The starting design is a nanobody (VHH) modelled against a DUF1330 domain-containing protein from Sphingomonadaceae. All structures and outcomes here are computed predictions, untested by experiment.

Target sequence: MAAYLVGAIDVHDAAGYARYRAAAMPLIAALGDVELVSGDDNPLLFEGEAPANHLFILKFPSLDRARAFMESEDYGRCIPIRHASAHTRYIMAMRGPDEP

Starting nanobody: QVQLVESGGGLVQAGGSLRLSCAASGSISRIIYMGWYRQAPGKQRELVAAILKSGDPFYADSVKGRFTISRDNAKNTVYLQMNSLKPGDTAVYYCNLFLRAGDRYVRYWGQGTQVTVSS

In silico complex, binder last:
Amino acid sequence: MAAYLVGAIDVHDAAGYARYRAAAMPLIAALGDVELVSGDDNPLLFEGEAPANHLFILKFPSLDRARAFMESEDYGRCIPIRHASAHTRYIMAMRGPDEP
Amino acid sequence: QVQLVESGGGLVQAGGSLRLSCAASGSISRIIYMGWYRQAPGKQRELVAAILKSGDPFYADSVKGRFTISRDNAKNTVYLQMNSLKPGDTAVYYCNLFLRAGDRYVRYWGQGTQVTVSS
């Protein structure tokens, strides 16, 4: 049912990444039923190797809705802004425990 | 498979101009953008300019107003017009195709073309 979009991003241009957030966050807000679960520029590492210097989690009502957002033309306009300011380790969607 | 072939690099005096071309061949669908990255010695590869499927351009701050990206859809070719070149623009320039294949983003890279700007 729910899906979680998880990103691990190495930000190397904080001002550029702020411009990316300014372009992308209104698109997320406009969806109405997508939640920013967390975004952290300095996650606390308990064990292992840090995946990146910035992590985020967005909750979508379904995997199909997460895919539709990622493939949308409006979000597509944000992608070069992200790529110019950061190295994307991964952005992936994972299902919640109550979805097949 | 996709192949990208760059051309147009070379040596130019500061203040001069160059035009890079990148021809894409193969099975190309679901394009996010085509664009140009550059890598100077000792530095990381950086995005310089991109053109979206819609035709909307993106430029890095360091090249805005000097570089222009364009695309010829009939030829699957992207161009980078580089004006008012500076020694700091010296780098290997790589064509990049960024697209969606199934549920994944996929990148294709050209071989790179050297641009050298002398003072």

Numbering runs sequentially along each chain rather than by an antibody scheme. The nanobody sits against a helical surface, with its Ile32, Tyr33, Leu47, Ala50, Leu52, Phe58 and Phe98 gathered around target Arg77, Ile79, Pro80, Ile81, His83 and Ala84. Binder Arg30 and Arg100 form salt bridges with target Glu71, while binder Asp56, Asp61 and Asp103 pair with target Arg77, Arg19 and Arg67, respectively. Binder Tyr105 lies against target Met70.

Each design makes one or two swaps in the incumbent, the best nanobody so far.

## Design 1: F58G

Q: How does F58G change predicted affinity?

A: It falls sharply. Phe58, in the binder's CDR2, covers target Pro80, Ile81 and Ala84, and with glycine there is no reliable pose. Removing the ring probably leaves this nonpolar patch uncovered.

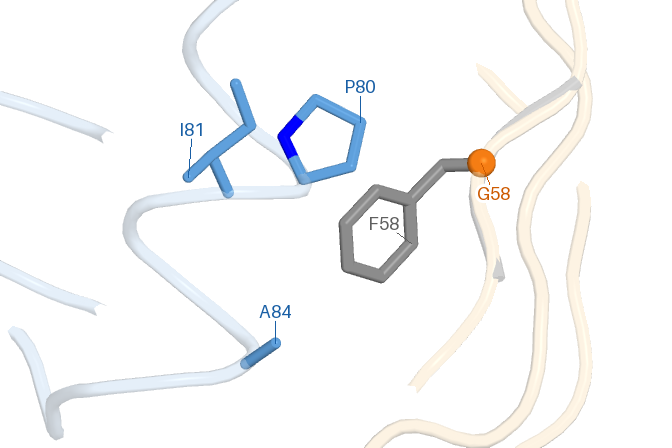
F58G overlaid on the earlier pose by target Pro80, Ile81 and Ala84, with the old side chain gray, the new orange and target residues blue. In every panel, a dashed line is a polar contact in that particular model; some don't hold up in repeat predictions, and the text doesn't count them.

## Design 2: Y33I

Q: How does Y33I fare against the incumbent?

A: It is predicted to fare far worse. Tyr33, in CDR1, rests against target Pro80 and His83 and hydrogen-bonds to the histidine. Isoleucine offers neither ring nor hydroxyl, which may be why the model cannot place this binder with confidence.

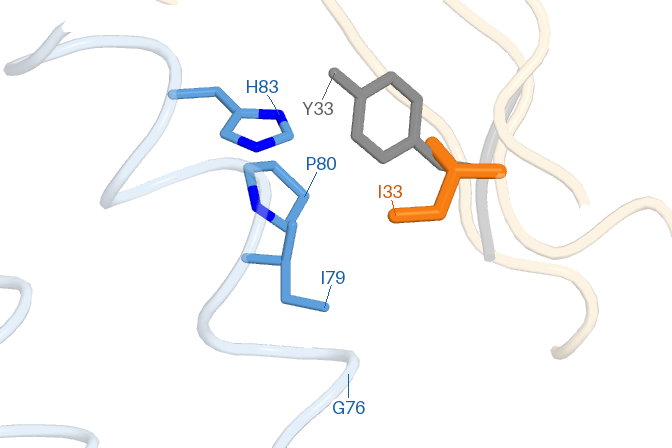
Y33I overlaid on the earlier pose, with target Ile79, Pro80 and His83.

## Design 3: D103G

Q: Is the D103G version expected to bind better than the incumbent?

A: No, they are on par. Asp103, in CDR3, forms a salt bridge with target Arg67, whereas glycine makes no lasting contact. This particular bridge apparently adds little, perhaps because water competes for both charges.

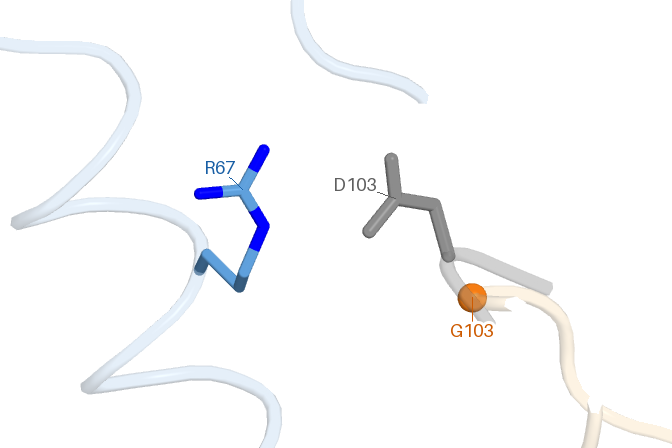
D103G with target Arg67.

## Design 4: F58R

Q: Describe the change in predicted affinity from F58R.

A: It drops steeply. The ring's contacts with target Pro80, Ile81 and Ala84 give way to an uncertain pose. Arginine is large, but a flexible, charged chain is probably poor cover for a nonpolar patch.

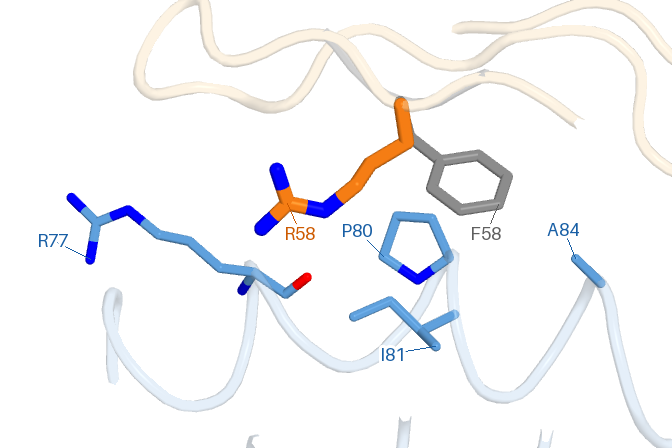
F58R overlaid on the earlier pose, with target Arg77, Pro80, Ile81 and Ala84.

## Design 5: L52D

Q: How does L52D compare with the incumbent?

A: Its predicted binding is far worse, with no dependable pose. Leu52, in CDR2, nestles against target Arg77 and Pro80. Although aspartate could pair with an arginine, this position seems to need a nonpolar fit.

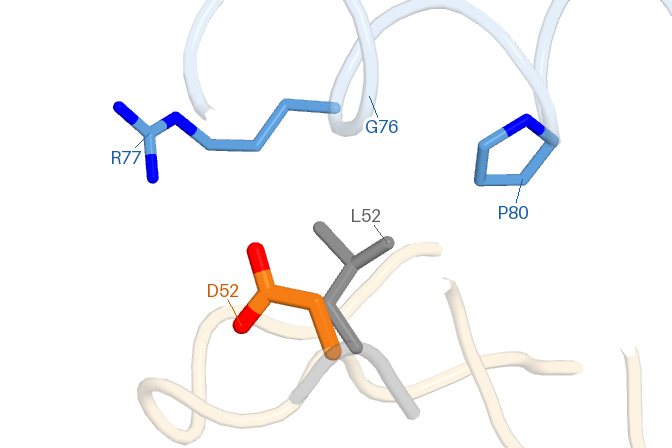
L52D with target Gly76, Arg77 and Pro80.

## Design 6: D103Q

Q: Does D103Q make a better predicted binder?

A: No, the two are about level. Glutamine only grazes target Arg67 where aspartate forms a salt bridge, and binder Arg30 also loses its bridge to target Glu71. Neither pairing appears essential.

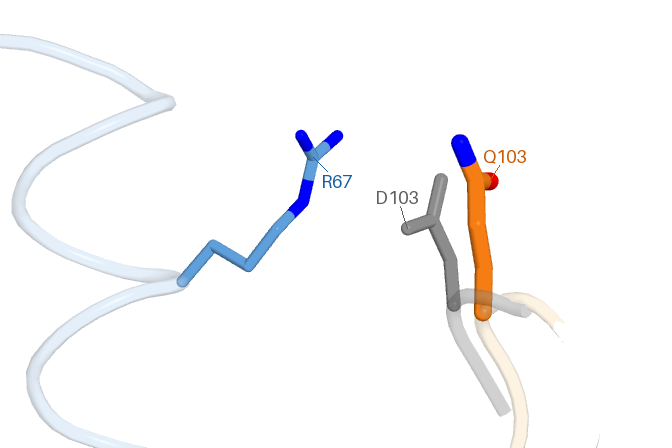
D103Q with target Arg67.

## Design 7: Y33F

Q: What does Y33F do to predicted affinity?

A: It lowers it greatly, and the pose becomes unreliable. Phenylalanine retains the ring that meets target Pro80 and His83 and lacks only the hydroxyl. That points to the hydrogen bond with His83 as an important anchor.

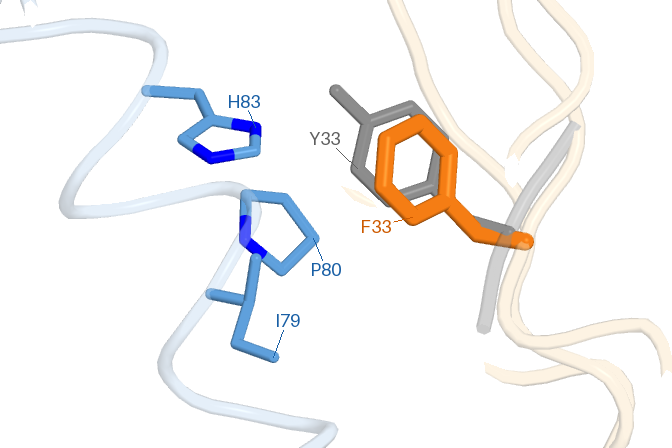
Y33F overlaid on the earlier pose, with target Ile79, Pro80 and His83.

## Design 8: L52F

Q: How does L52F fare against the incumbent?

A: Far worse, the model predicts, and it settles on no convincing pose. Phenylalanine is nonpolar like leucine, but may be too bulky or flat for the space beside target Arg77 and Pro80. Shape seems to matter as well as polarity.

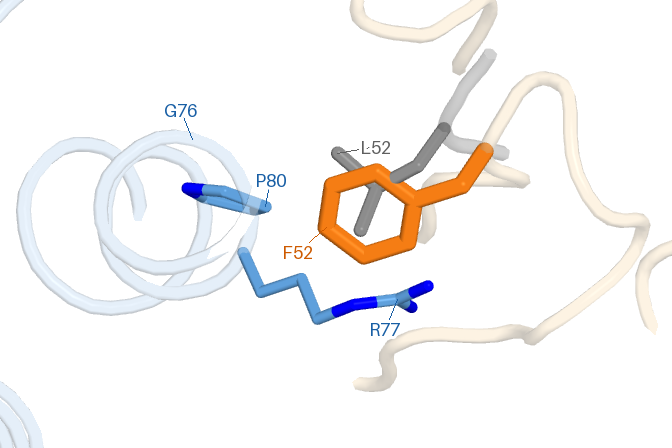
L52F with target Gly76, Arg77 and Pro80.

## Design 9: Y33L

Q: Is the Y33L version expected to be the better binder?

A: No, it is much poorer and lacks a trustworthy pose. Like isoleucine and phenylalanine, leucine cannot hydrogen-bond to target His83 through its side chain, the likeliest common cause.

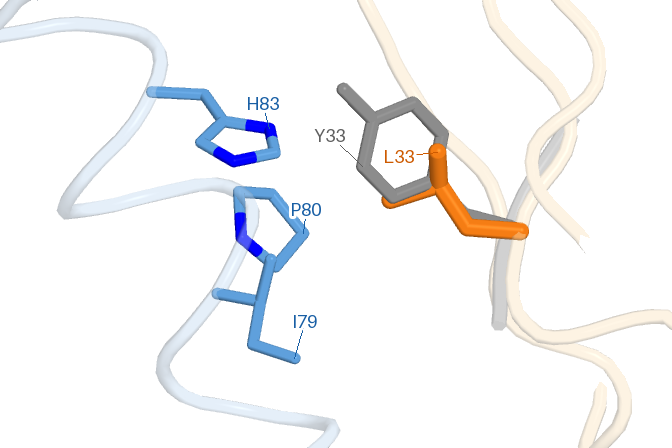
Y33L overlaid on the earlier pose, with target Ile79, Pro80 and His83.

## Design 10: I32F and K53P

Q: Describe the change in predicted affinity from I32F with K53P.

A: It rises greatly, and this design becomes the incumbent. In CDR1, Ile32 touches target Ile79, while Phe32 reaches both Ile79 and Glu71. Neither Lys53 nor Pro53 holds a target contact, though proline may stiffen CDR2. The swaps come together, so neither can take the credit alone.

Elsewhere, binder Arg30 gains a hydrogen bond to the backbone of target Glu71, binder Tyr33 meets target Ile79, and binder Leu52 trades target Pro80 for Gly76. Binder Tyr105 loses its hydrogen bond to the backbone of target Met70.

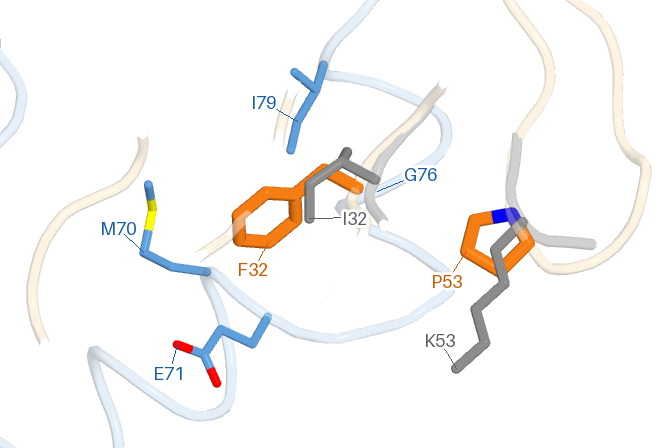
I32F and K53P with target Met70, Glu71, Gly76 and Ile79.

## Design 11: S54R and D56E

Q: How does S54R with D56E compare with the incumbent?

A: It is predicted to fare worse. In CDR2, Ser54 only brushes target Glu73, whereas Arg54 lies against it and forms a salt bridge. Glu56 keeps aspartate's bridge to target Arg77 and adds packing. However, binder Arg30 and Phe32 no longer rest against target Glu71, nor binder Leu52 against target Gly76. The longer side chains may gain their contacts by disturbing the fit nearby.

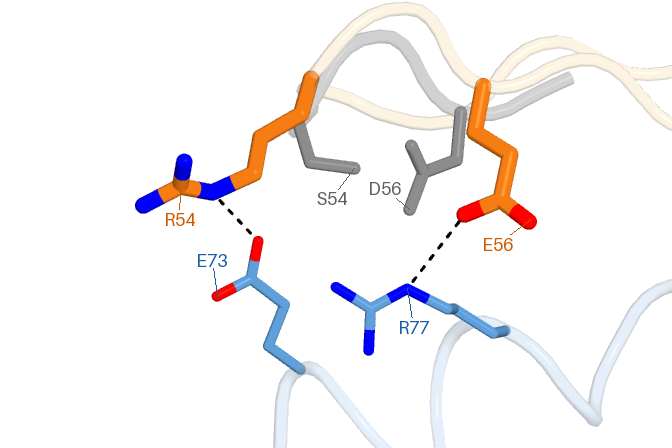
S54R and D56E with target Glu73 and Arg77.

## Design 12: A50L and F58L

Q: Does A50L with F58L give a better predicted binder?

A: No, a far poorer one, with no reliable pose. Ala50, in CDR2, touches target Pro80, which Phe58 also covers along with Ile81 and Ala84. Leucine might crowd the first position or underfill the second; the pair does not separate these possibilities.

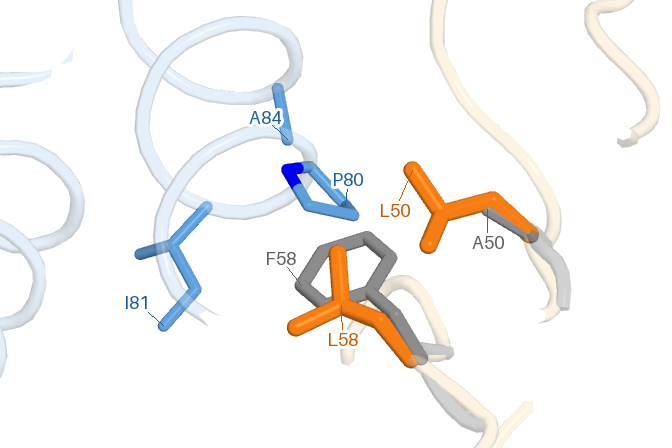
A50L and F58L overlaid on the earlier pose, with target Pro80, Ile81 and Ala84.

## Design 13: D103E

Q: How does D103E change predicted affinity?

A: It rises, and the swap joins the incumbent. Both acids form a salt bridge with target Arg67, so the contacts alone do not explain the gain. Glutamate's extra carbon may allow better geometry than aspartate manages, while glutamine has the reach without the charge.

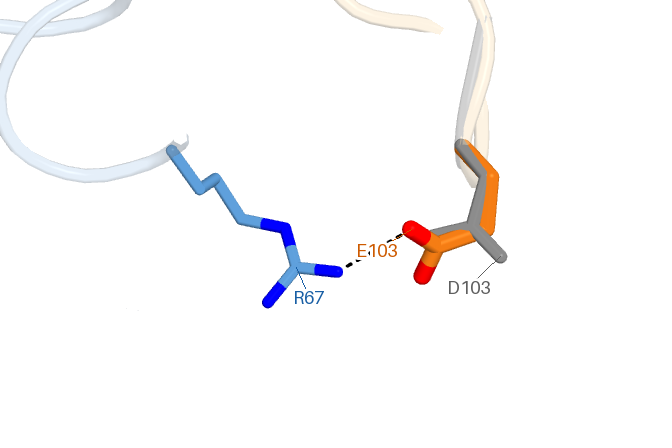
D103E with target Arg67.

## Design 14: Y105I

Q: How does Y105I fare against the incumbent?

A: It is expected to bind far worse. Tyr105, in CDR3, now lies against target Met70 and Glu71 and hydrogen-bonds to the glutamate. Isoleucine keeps no stable contact, presumably because it lacks both the reach and the hydroxyl.

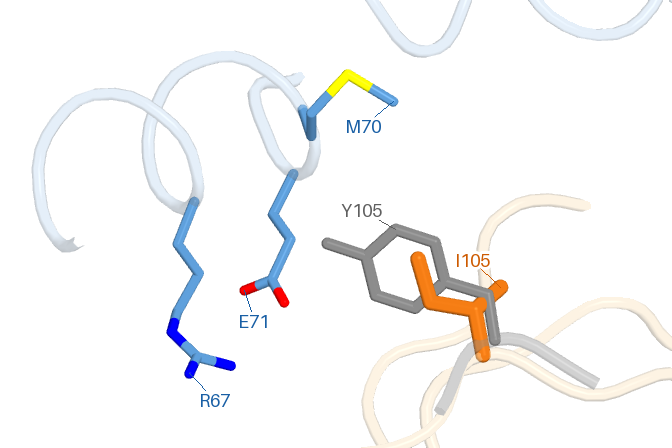
Y105I with target Arg67, Met70 and Glu71.

## Design 15: R107H

Q: Is the R107H version predicted to be the better binder?

A: Yes, and it becomes the incumbent. Arg107, in CDR3, presses against target His83 and hydrogen-bonds to it, while His107 makes only glancing contact. The contacts do not account for the improvement, though a shorter, mostly neutral side chain may be easier to accommodate.

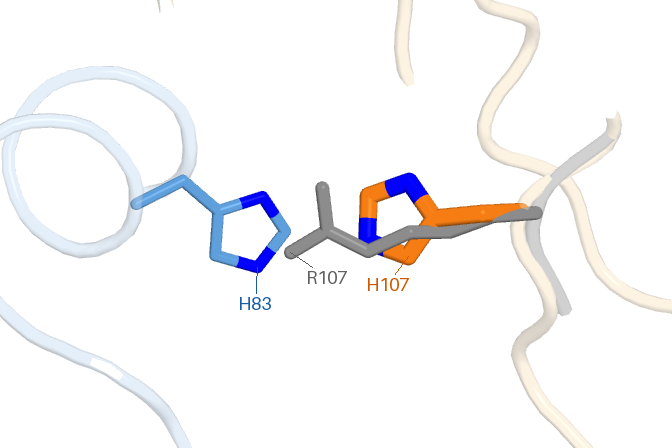
R107H with target His83.

## Design 16: F58V

Q: Describe the change in predicted affinity from F58V.

A: It falls heavily, and the pose is uncertain. Valine is nonpolar but probably too small to span target Pro80, Ile81 and Ala84 as the ring does.

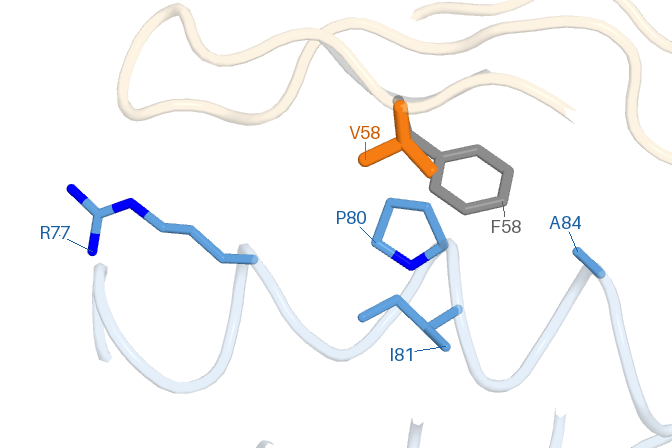
F58V overlaid on the earlier pose, with target Arg77, Pro80, Ile81 and Ala84.

## Design 17: E103T

Q: How does E103T compare with the incumbent?

A: Its predicted binding is worse. Short, neutral threonine loses the salt bridge to target Arg67 and makes no lasting contact. Since glycine and glutamine roughly match aspartate, this suggests that glutamate's bridge is worth more than aspartate's.

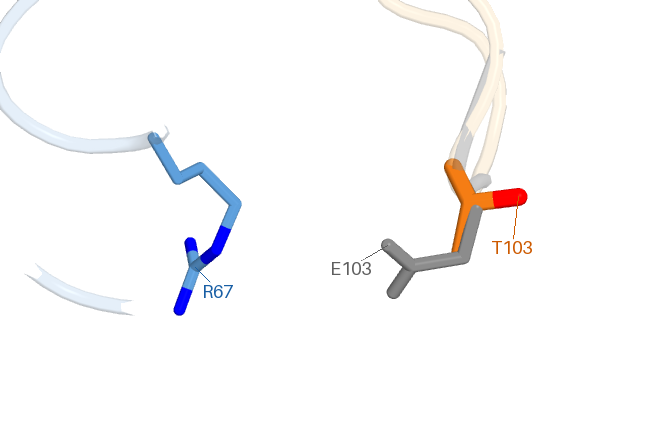
E103T with target Arg67.

## Design 18: D56E and Y105D

Q: Does D56E with Y105D make a better predicted binder?

A: No, a much poorer one. Glu56 keeps the bridge to target Arg77 and adds packing, but Asp105 holds none of tyrosine's contacts with target Met70 and Glu71. Binder Tyr33 leaves target Ile79, and binder Glu103 loses target Arg67. Binder Arg100 also moves away from that arginine's like charge. Given Y105I, losing the tyrosine is a plausible cause, though D56E is never tried alone.

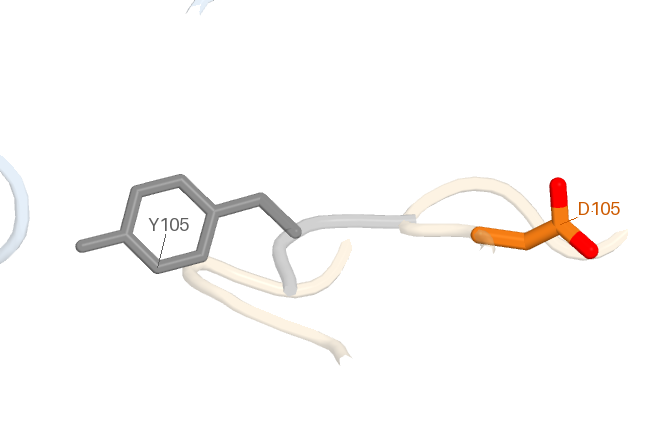
Y105D with the old binder overlaid on the new pose, where no target residue is near enough to be drawn.

## Design 19: F98L

Q: What does F98L do to predicted affinity?

A: It lowers it sharply, leaving no dependable pose. Phe98, in CDR3, sits against target Ile79 and His83, and leucine probably cannot reproduce the ring's broad contact.

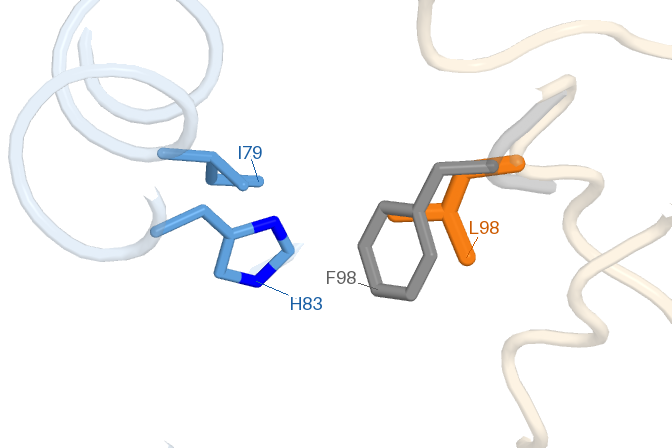
F98L overlaid on the earlier pose, with target Ile79 and His83.

## What the predictions favor

The best design is Design 15, which carries I32F, K53P, D103E and R107H. It has a confidently modelled interface and is predicted to bind far better than the start.

Final nanobody: QVQLVESGGGLVQAGGSLRLSCAASGSISRIFYMGWYRQAPGKQRELVAAILPSGDPFYADSVKGRFTISRDNAKNTVYLQMNSLKPGDTAVYYCNLFLRAGERYVHYWGQGTQVTVSS

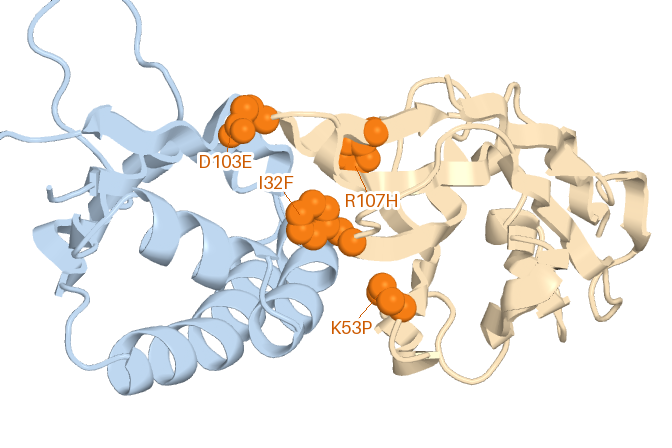
The whole final complex, with the target pale blue, the binder pale orange and side chains that differ from the start as orange spheres.

The predictions favor close, largely aromatic cover of target Ile79, Pro80, Ile81, His83 and Ala84. On the binder, that means phenylalanine at 58 and 98, and tyrosine at 33 to hydrogen-bond with target His83. Leucine suits position 52 beside target Arg77, and tyrosine suits 105 beside target Met70 and Glu71. Phe32 and Pro53 are favored as a pair.

Around this core, the model prefers binder Glu103 facing target Arg67, and histidine over arginine at binder position 107. Binder Asp56, Asp61 and Arg100 retain their salt bridges, although their individual worth is untested.

The predictions argue against shrinking the core rings, removing Tyr33's hydroxyl, putting charge at 52 or 58, or adding a ring at 52. They also caution against adding a salt bridge at the expense of neighboring packing.